Substitutions in a nanobody against a ribonucleotide reductase glutaredoxin subunit

The starting design is a nanobody (VHH) that sits against the ribonucleoside-diphosphate reductase class Ib glutaredoxin subunit from Bacillaceae, mainly through its CDR2 and CDR3 loops.

Target sequence: MTKQSVTIYSHDQSQKSQRLKEQLDVWGVNYKEKNITDNPNYLLELQKQGVFATPAIFIDDTCIEGLQLDRIKHELQI

Starting design: EVQLVESGGGLVQAGESLRLSCAASGSTLPINNAGWYRQPPGKQREGVAAIFSDGLTSYAESVKGRFAISKANAKNTVYLQMNSLRPEDTAVYYCKVDIGLGDYWGQGTQVTVSS

Backbone model:
């Protein structure tokens, strides 16, 4: 129903990144994953946004850093 | 439980160097990600550098080529080598480490660069 753009930046050795992906899957949220372990250029994208940690989720124009599940759920309107 | 001890700050002249240290204690879990942030006088806190467990590093454009982040895994310690310091680098510097699902912040250390 909701037509939001959802992108996450992740890192394989980040426990919080894995936890976020698991939760989004449980919620049935479609998202694009930019995995820094697979492509370090994604870290440059985060650096330009002033973000220096993973995970980071972008829901349309809103960036939420870390494992803030209550905020993320609210922003996703679910 | 997890405690971070920051050290190495102080007053220096422009062009000089400082090395900040951040030692983590109280955890048996590995550090997933570590970084340095700074808060200049009257400004919001900003990211400076990060290092990931696989050794990948990231830097703010304003410090690239002058600052180097590193870690000593055996000591659970993260370092920030700050070279060619400028008055604009004056700030309280904070260490942040991610361990497990938790985020931990140091109390901050003052770095003052005089002209």
């Amino acid at each position: 129903m909701t037509k939001q753009s959802v992108t996450i930046y992740s890192h394989d050795q980040s426990q919080k990144s894995q936890r976020l992906k698991e939760q989004l899957d449980v919620w049935g949220v479609n998202y694009k994953e930019k995995n820094i372990t697979d492509n370090p250029n994604y870290l440059l994208e985060l650096q330009k946004q002033g973000v220096f940690a993973t995970p980071a989720i972008f829901i349309d124009d809103t960036c939420i850093e870390g494992l803030q599940l209550d905020r993320i759920k609210h922003e996703l309107q679910i | 439980e997890v405690q971070l001890v920051e050290s190495g700050g102080g007053l220096v002249q422009a062009g000089e160097s400082l090395r900040l240290s951040c030692a983590a204690s109280g955890s048996t879990l590995p550090i997933n990600n570590a970084g340095w942030y700074r808060q200049p006088p009257g400004k919001q806190r900003e990211g400076v550098a990060a290092i990931f467990s696989d050794g990948l590093t990231s830097y703010a454009e304003s410090v690239k080529g002058r600052f180097a982040i590193s870690k000593a895994n055996a000591k659970n310690t993260v370092y920030l080598q700050m070279n060619s310091l400028r008055p604009e680098d004056t700030a309280v510097y904070y260490c942040k480490v991610d361990i497990g699902l938790g985020d931990y912040w140091g109390q901050g250390t003052q770095v003052t660069v005089s002209s």

Numbering is sequential along each chain and follows no antibody scheme. Residues are the nanobody's unless marked as the target's. CDR2 lies across target His11, Gln13 and Thr54 and a hydrophobic patch of target Pro40, Leu43 and Phe52. In CDR3, Asp98 and Asp103 form salt bridges with target Lys16, with Leu101 packed alongside. All structures and outcomes here come from a structural model and, though plausible, are unverified by experiment.

Design 1. Leucine goes in place of Asn32, serine in place of Asp54 and leucine in place of Asp98. Asn32 grazes target Gln13 and Gln15, Asp54 hydrogen-bonds to target His11, and Asp98 pairs with target Lys16. The result is a far poorer predicted binder, so the start remains the working design. The model cannot place the variant reliably. Losing the salt bridge is a plausible cause, though any of the substitutions may contribute.

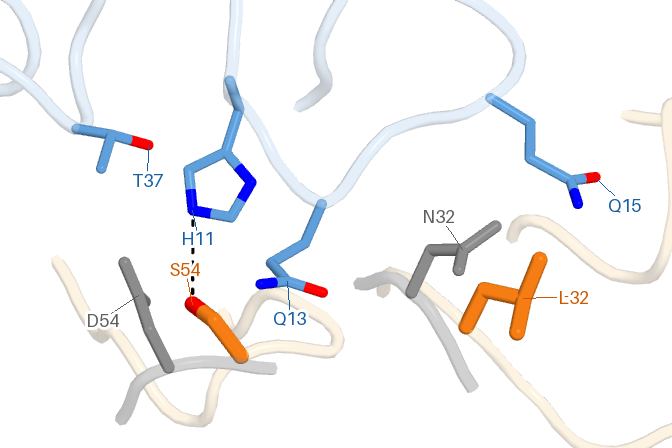
Serine in place of Asp54 and leucine in place of Asn32 near target His11, Gln13 and Gln15, with old side chains gray, new ones orange and target residues blue. In every panel, a dashed line is a polar contact in that particular model; some don't hold up in repeat predictions, and the text doesn't count them.

Design 2. Valine replaces Asp98, the partner of target Lys16, and serine replaces Leu101, which packs against target Gln15 and Lys16. By the score this is far inferior, and it is dropped. Again no dependable pose emerges. CDR3 probably suffers from giving up both charge and nonpolar surface beside the lysine.

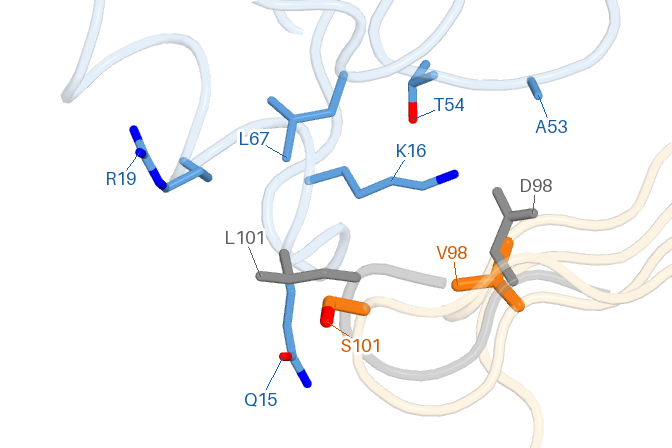
Valine in place of Asp98 and serine in place of Leu101, overlaid on the earlier pose near target Gln15, Lys16 and Arg19.

Design 3. This has glutamate in place of Asn32, arginine in place of Thr57 and tryptophan in place of Tyr59. Asn32 brushes target Gln13 and Gln15, Thr57 brushes target Leu43, and the Tyr59 backbone hydrogen-bonds to target Gln47. Predicted binding is about the same, and the working design stays. Glu32 gains a hydrogen bond to target Gln15, while Leu56 leaves target Pro40. Arg57 remains peripheral and Trp59 keeps the backbone bond, so these side chains may matter little.

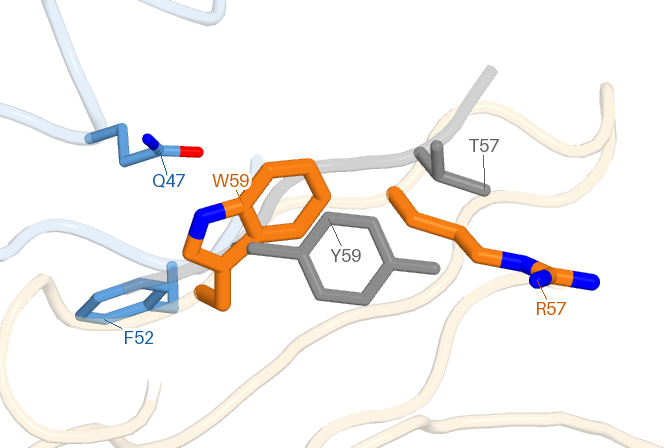
Tryptophan in place of Tyr59 and arginine in place of Thr57, with target Gln47 and Phe52.

Design 4. Aspartates go in place of Asn32 and Asn33 in CDR1. The first skims target Gln13 and Gln15, the second target Phe52 and Ala53. This is a better predicted binder and becomes the working design. Asp32 hydrogen-bonds to target Gln15, and Asp33 to target His11 and Thr54, while Asp54 releases that histidine. Carboxylates are good hydrogen-bond acceptors and seem to suit this polar surface. Design 3 reaches target Gln15 without a net gain, which hints at a larger role for Asp33 but does not isolate it.

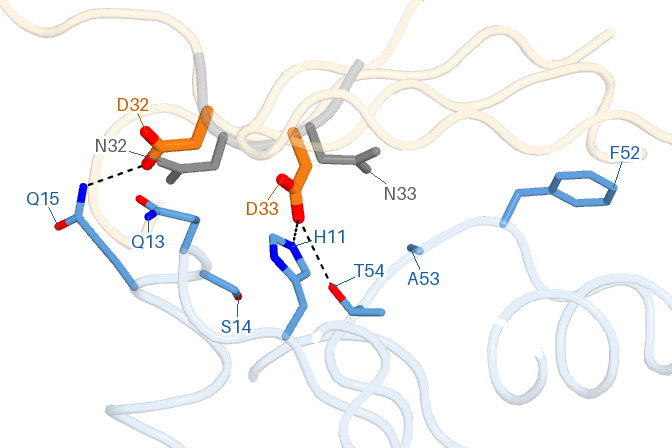
Aspartates in place of Asn32 and Asn33, with target His11, Gln15 and Thr54.

Design 5. Alanine replaces Ser53, now hydrogen-bonded to the backbone of target Gln13, and tyrosine replaces Leu56, now only just reaching target Ile36 and Leu43. The score is essentially unchanged, and design 4 is kept. Ala53 loses the bond, while Tyr56 packs on target Pro40. The effects may cancel, or both may be small.

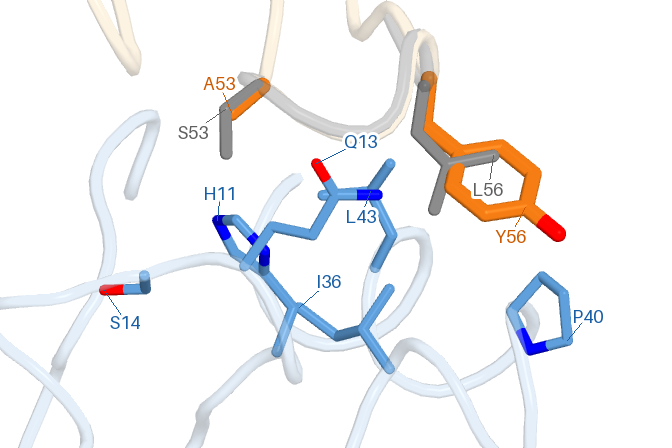
Tyrosine in place of Leu56 and alanine in place of Ser53, with target Gln13, Ile36 and Pro40.

Design 6. Tyrosine stands in place of Asp98, which pairs with target Lys16, and serine in place of Gly100, which grazes target Gln15 and Lys16. A much poorer predicted binder results and is set aside. Its placement is too uncertain to read. As in designs 1 and 2, the missing carboxylate is the likeliest explanation.

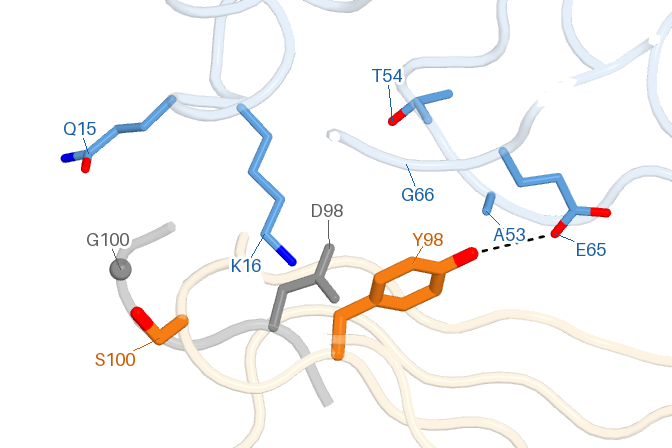
Tyrosine in place of Asp98 and serine in place of Gly100, near target Gln15 and Lys16.

Design 7. Isoleucine replaces Leu56, in slight contact with target Ile36 and Leu43, and arginine replaces Lys96, whose positive charge lies near target Lys16. The design is inferior by the score and is not kept. The new residues sit much like the old, but the Asp103 salt bridge and the bond from Asp33 to target Thr54 disappear. The larger arginine may disturb these acidic side chains.

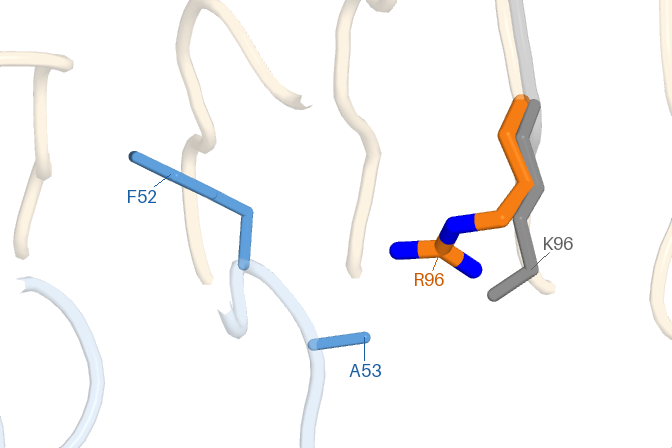
Arginine in place of Lys96, with target Phe52 and Ala53.

Design 8. Serine goes in place of Asp98 and tyrosine in place of Asp103, both salt-bridged to target Lys16. This is a far poorer predicted binder, leaving design 4 standing. Ser98 and the backbones of Gly100 and Gly102 hydrogen-bond to the lysine, and Tyr103 packs against it. Neutral partners apparently cannot substitute for opposite charge.

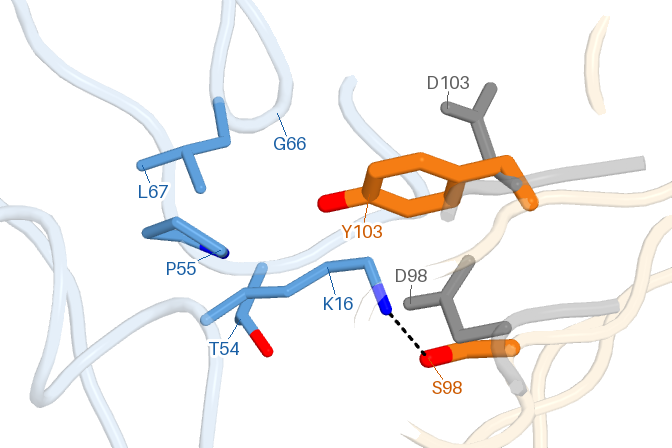
Tyrosine in place of Asp103 and serine in place of Asp98, with target Lys16 and Gly66.

Design 9. Phenylalanine replaces Leu56, at the fringe of target Ile36 and Leu43, and methionine replaces Leu101, which now packs on target Gln15, Lys16, Arg19 and Leu67. The score marks it inferior, and it is discarded. Phe56 packs on target Ile36 and Pro40, but Met101 misses target Arg19 and Leu67, and Asp32 loses its bond to target Gln15. Branched leucine may fill the site at position 101 better.

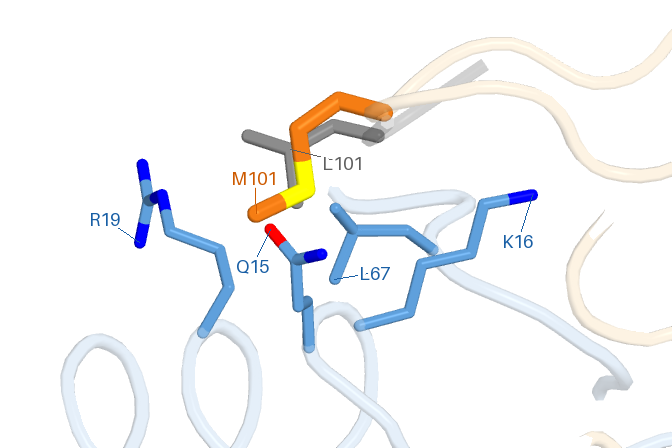
Methionine in place of Leu101, with target Gln15, Lys16, Arg19 and Leu67.

Design 10. Leucine takes the place of Asp54, now resting against target Gln13, and aspartate that of Gly102, which brushes target Lys16. It is superior by the score and becomes the working design. Leu54 packs on target His11 and Gln13, Leu56 returns to target Pro40, and Ser58 hydrogen-bonds to target Gln47. With Asp33 bonding to the histidine, position 54 may be more useful for packing. Asp102 hardly touches the target, though its charge could help near the lysine.

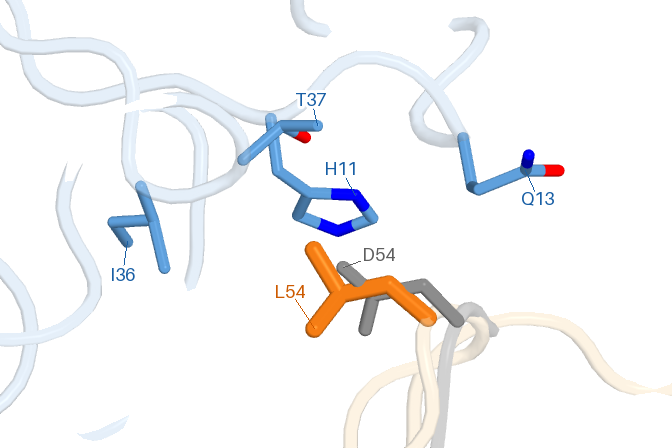
Leucine in place of Asp54, with target His11 and Gln13.

Design 11. Glycines go in place of Ala50 and Ser58. Both old residues pack on target Phe52, and Ser58 also meets target Leu43 and Gln47. The outcome is a much poorer predicted binder, not carried forward. Neither glycine makes more than glancing contact. Removing the side chains probably leaves the hydrophobic patch poorly covered and may loosen CDR2.

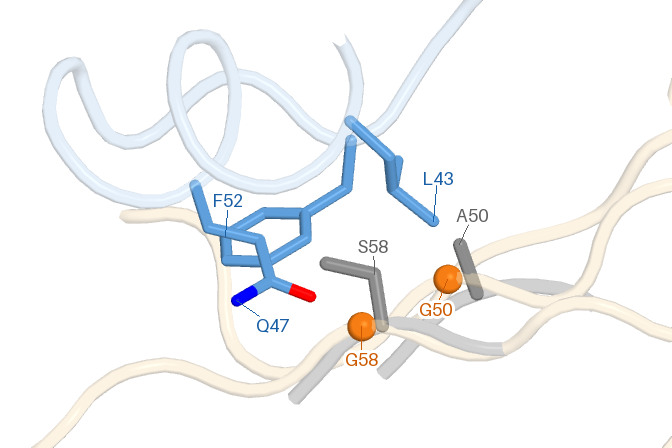
Glycines in place of Ser58 and Ala50, with target Leu43, Gln47 and Phe52.

Design 12. Valine replaces Ser58, which touches target Leu43, Gln47 and Phe52, and phenylalanine replaces Asp102, at the margin of target Lys16. Far inferior by the score, this leaves design 10 in place. Val58 keeps the packing but loses the hydrogen bond, Phe102 makes little contact, and Leu101 slips off target Leu67. These modest changes do not fully explain so large a drop.

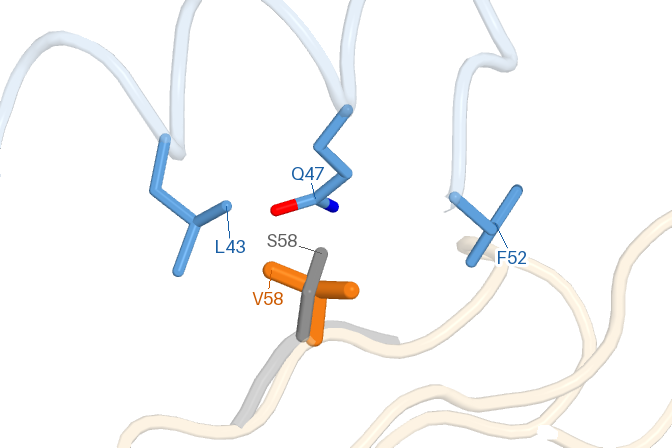
Valine in place of Ser58, with target Leu43, Gln47 and Phe52.

Design 13. This has phenylalanine in place of Asp98, salt-bridged to target Lys16, and asparagine in place of Asp102, which skims the same residue. It proves a far poorer predicted binder and is dropped. Phe98 packs on target Lys16 and Ala53, while Asn102 stays peripheral. Packing seems unable to make up for the lost negative charge.

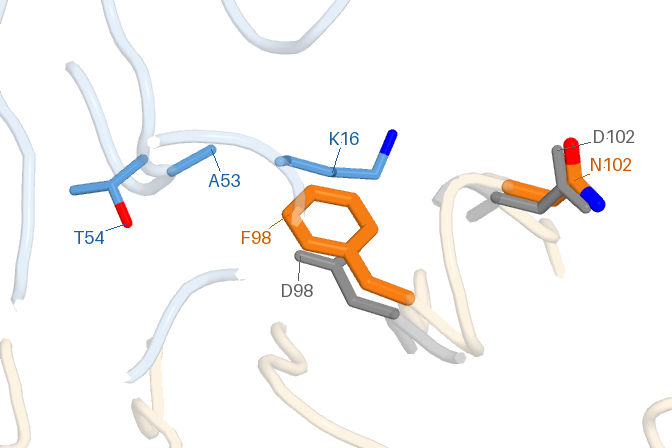
Phenylalanine in place of Asp98 and asparagine in place of Asp102, with target Lys16 and Ala53.

Design 14. Histidine replaces the nanobody's Phe52, which packs on target Leu43, Ala53 and Thr54. Leucine replaces Ser58, which lies against target Leu43, Gln47 and Phe52. By the score the pair is much inferior and is not adopted. His52 loses target Ala53, and Leu58 packs without hydrogen-bonding. The more polar ring may suit this surface poorly, and leucine may be too bulky for the serine's niche.

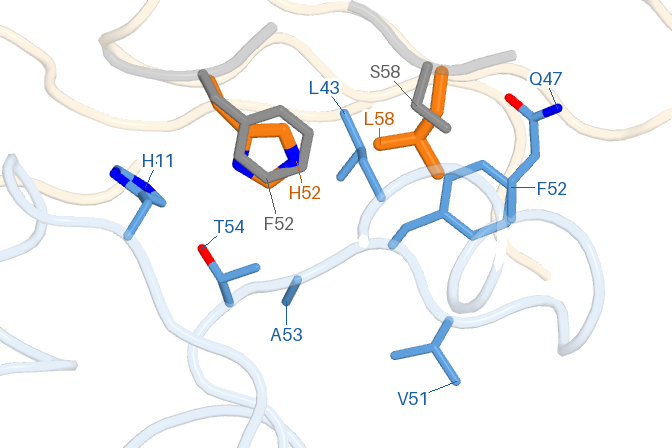
Histidine in place of Phe52 and leucine in place of Ser58, with target Leu43, Gln47, Phe52 and Ala53.

Design 15. Glutamine goes in place of Asp33, hydrogen-bonded to target His11 and Thr54, and threonine in place of Asp103, salt-bridged to target Lys16. This is a poorer predicted binder, so design 10 stays. Gln33 bonds to the backbone of target Thr54 but only packs on the histidine, and Thr103 offers the lysine a neutral hydrogen bond. Either lost charge could account for the decline.

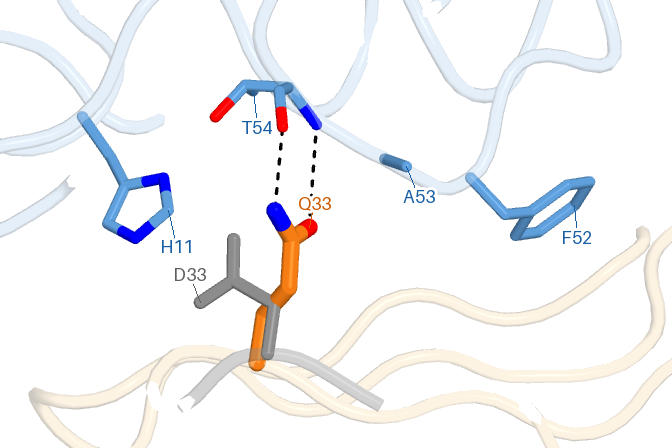
Glutamine in place of Asp33, with target His11, Ala53 and Thr54.

Design 16. Glutamate replaces Asp33, aspartate replaces Ser53 and alanine replaces Gly100. Asp33 bonds to target His11 and Thr54, Ser53 bonds to the backbone of target Gln13, and Gly100 grazes target Gln15 and Lys16. The design is superior by the score and becomes the working design. Glu33 keeps the aspartate's bonds and adds the backbone of target Thr54. Asp53 hydrogen-bonds to target Thr37, despite the like charge of target Asp12 nearby, while Ala100 remains marginal. Framework Tyr37 now bonds to the backbone of target Phe52, and Ser58 loses its bond to target Gln47. The richer polar network probably explains the gain, though no single substitution can be credited.

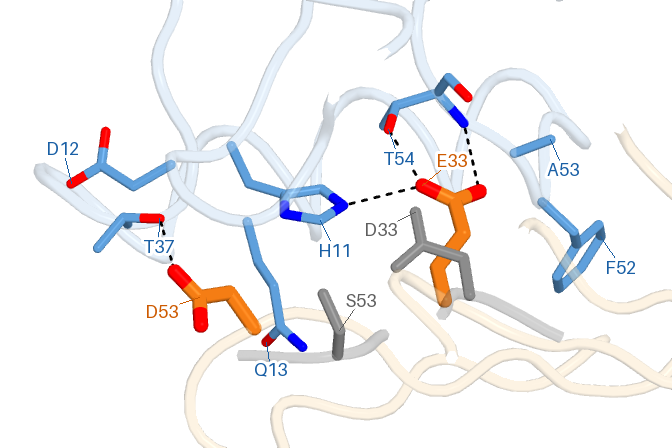
Glutamate in place of Asp33 and aspartate in place of Ser53, with target His11, Asp12, Thr37 and Thr54.

Design 16 is the best overall, a far better predicted binder than the start, with a confidently modelled interface. It carries Asp32, Glu33, Asp53, Leu54, Ala100 and Asp102.

Final design: EVQLVESGGGLVQAGESLRLSCAASGSTLPIDEAGWYRQPPGKQREGVAAIFDLGLTSYAESVKGRFAISKANAKNTVYLQMNSLRPEDTAVYYCKVDIALDDYWGQGTQVTVSS

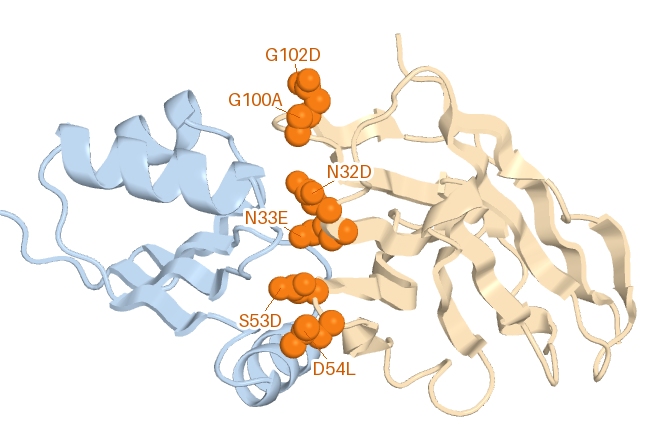
The whole final complex, with the target pale blue, the nanobody pale orange and side chains that differ from the start as orange spheres.

Against this target, the predictions favor negative charge around target Lys16, supplied by Asp98 and Asp103, with Leu101 packed beside them. They also favor carboxylates facing the target's polar residues: at position 33 for target His11 and Thr54, at 32 for target Gln15, and possibly at 53 for target Thr37. The target's hydrophobic patch appears best covered by the nanobody's Phe52 and the small side chains of Ala50 and Ser58, with leucines at 54 and 56 along its edge. Positions 57 and 59 look more tolerant.

The main thing to avoid is a neutral residue at 98, since every design with one is a far poorer predicted binder. The predictions also disfavor neutralizing 33 or 103, putting arginine at 96, and exchanging Ser58 for glycine or a larger hydrophobic residue. Each of these is seen only alongside other substitutions, so its individual effect remains an inference.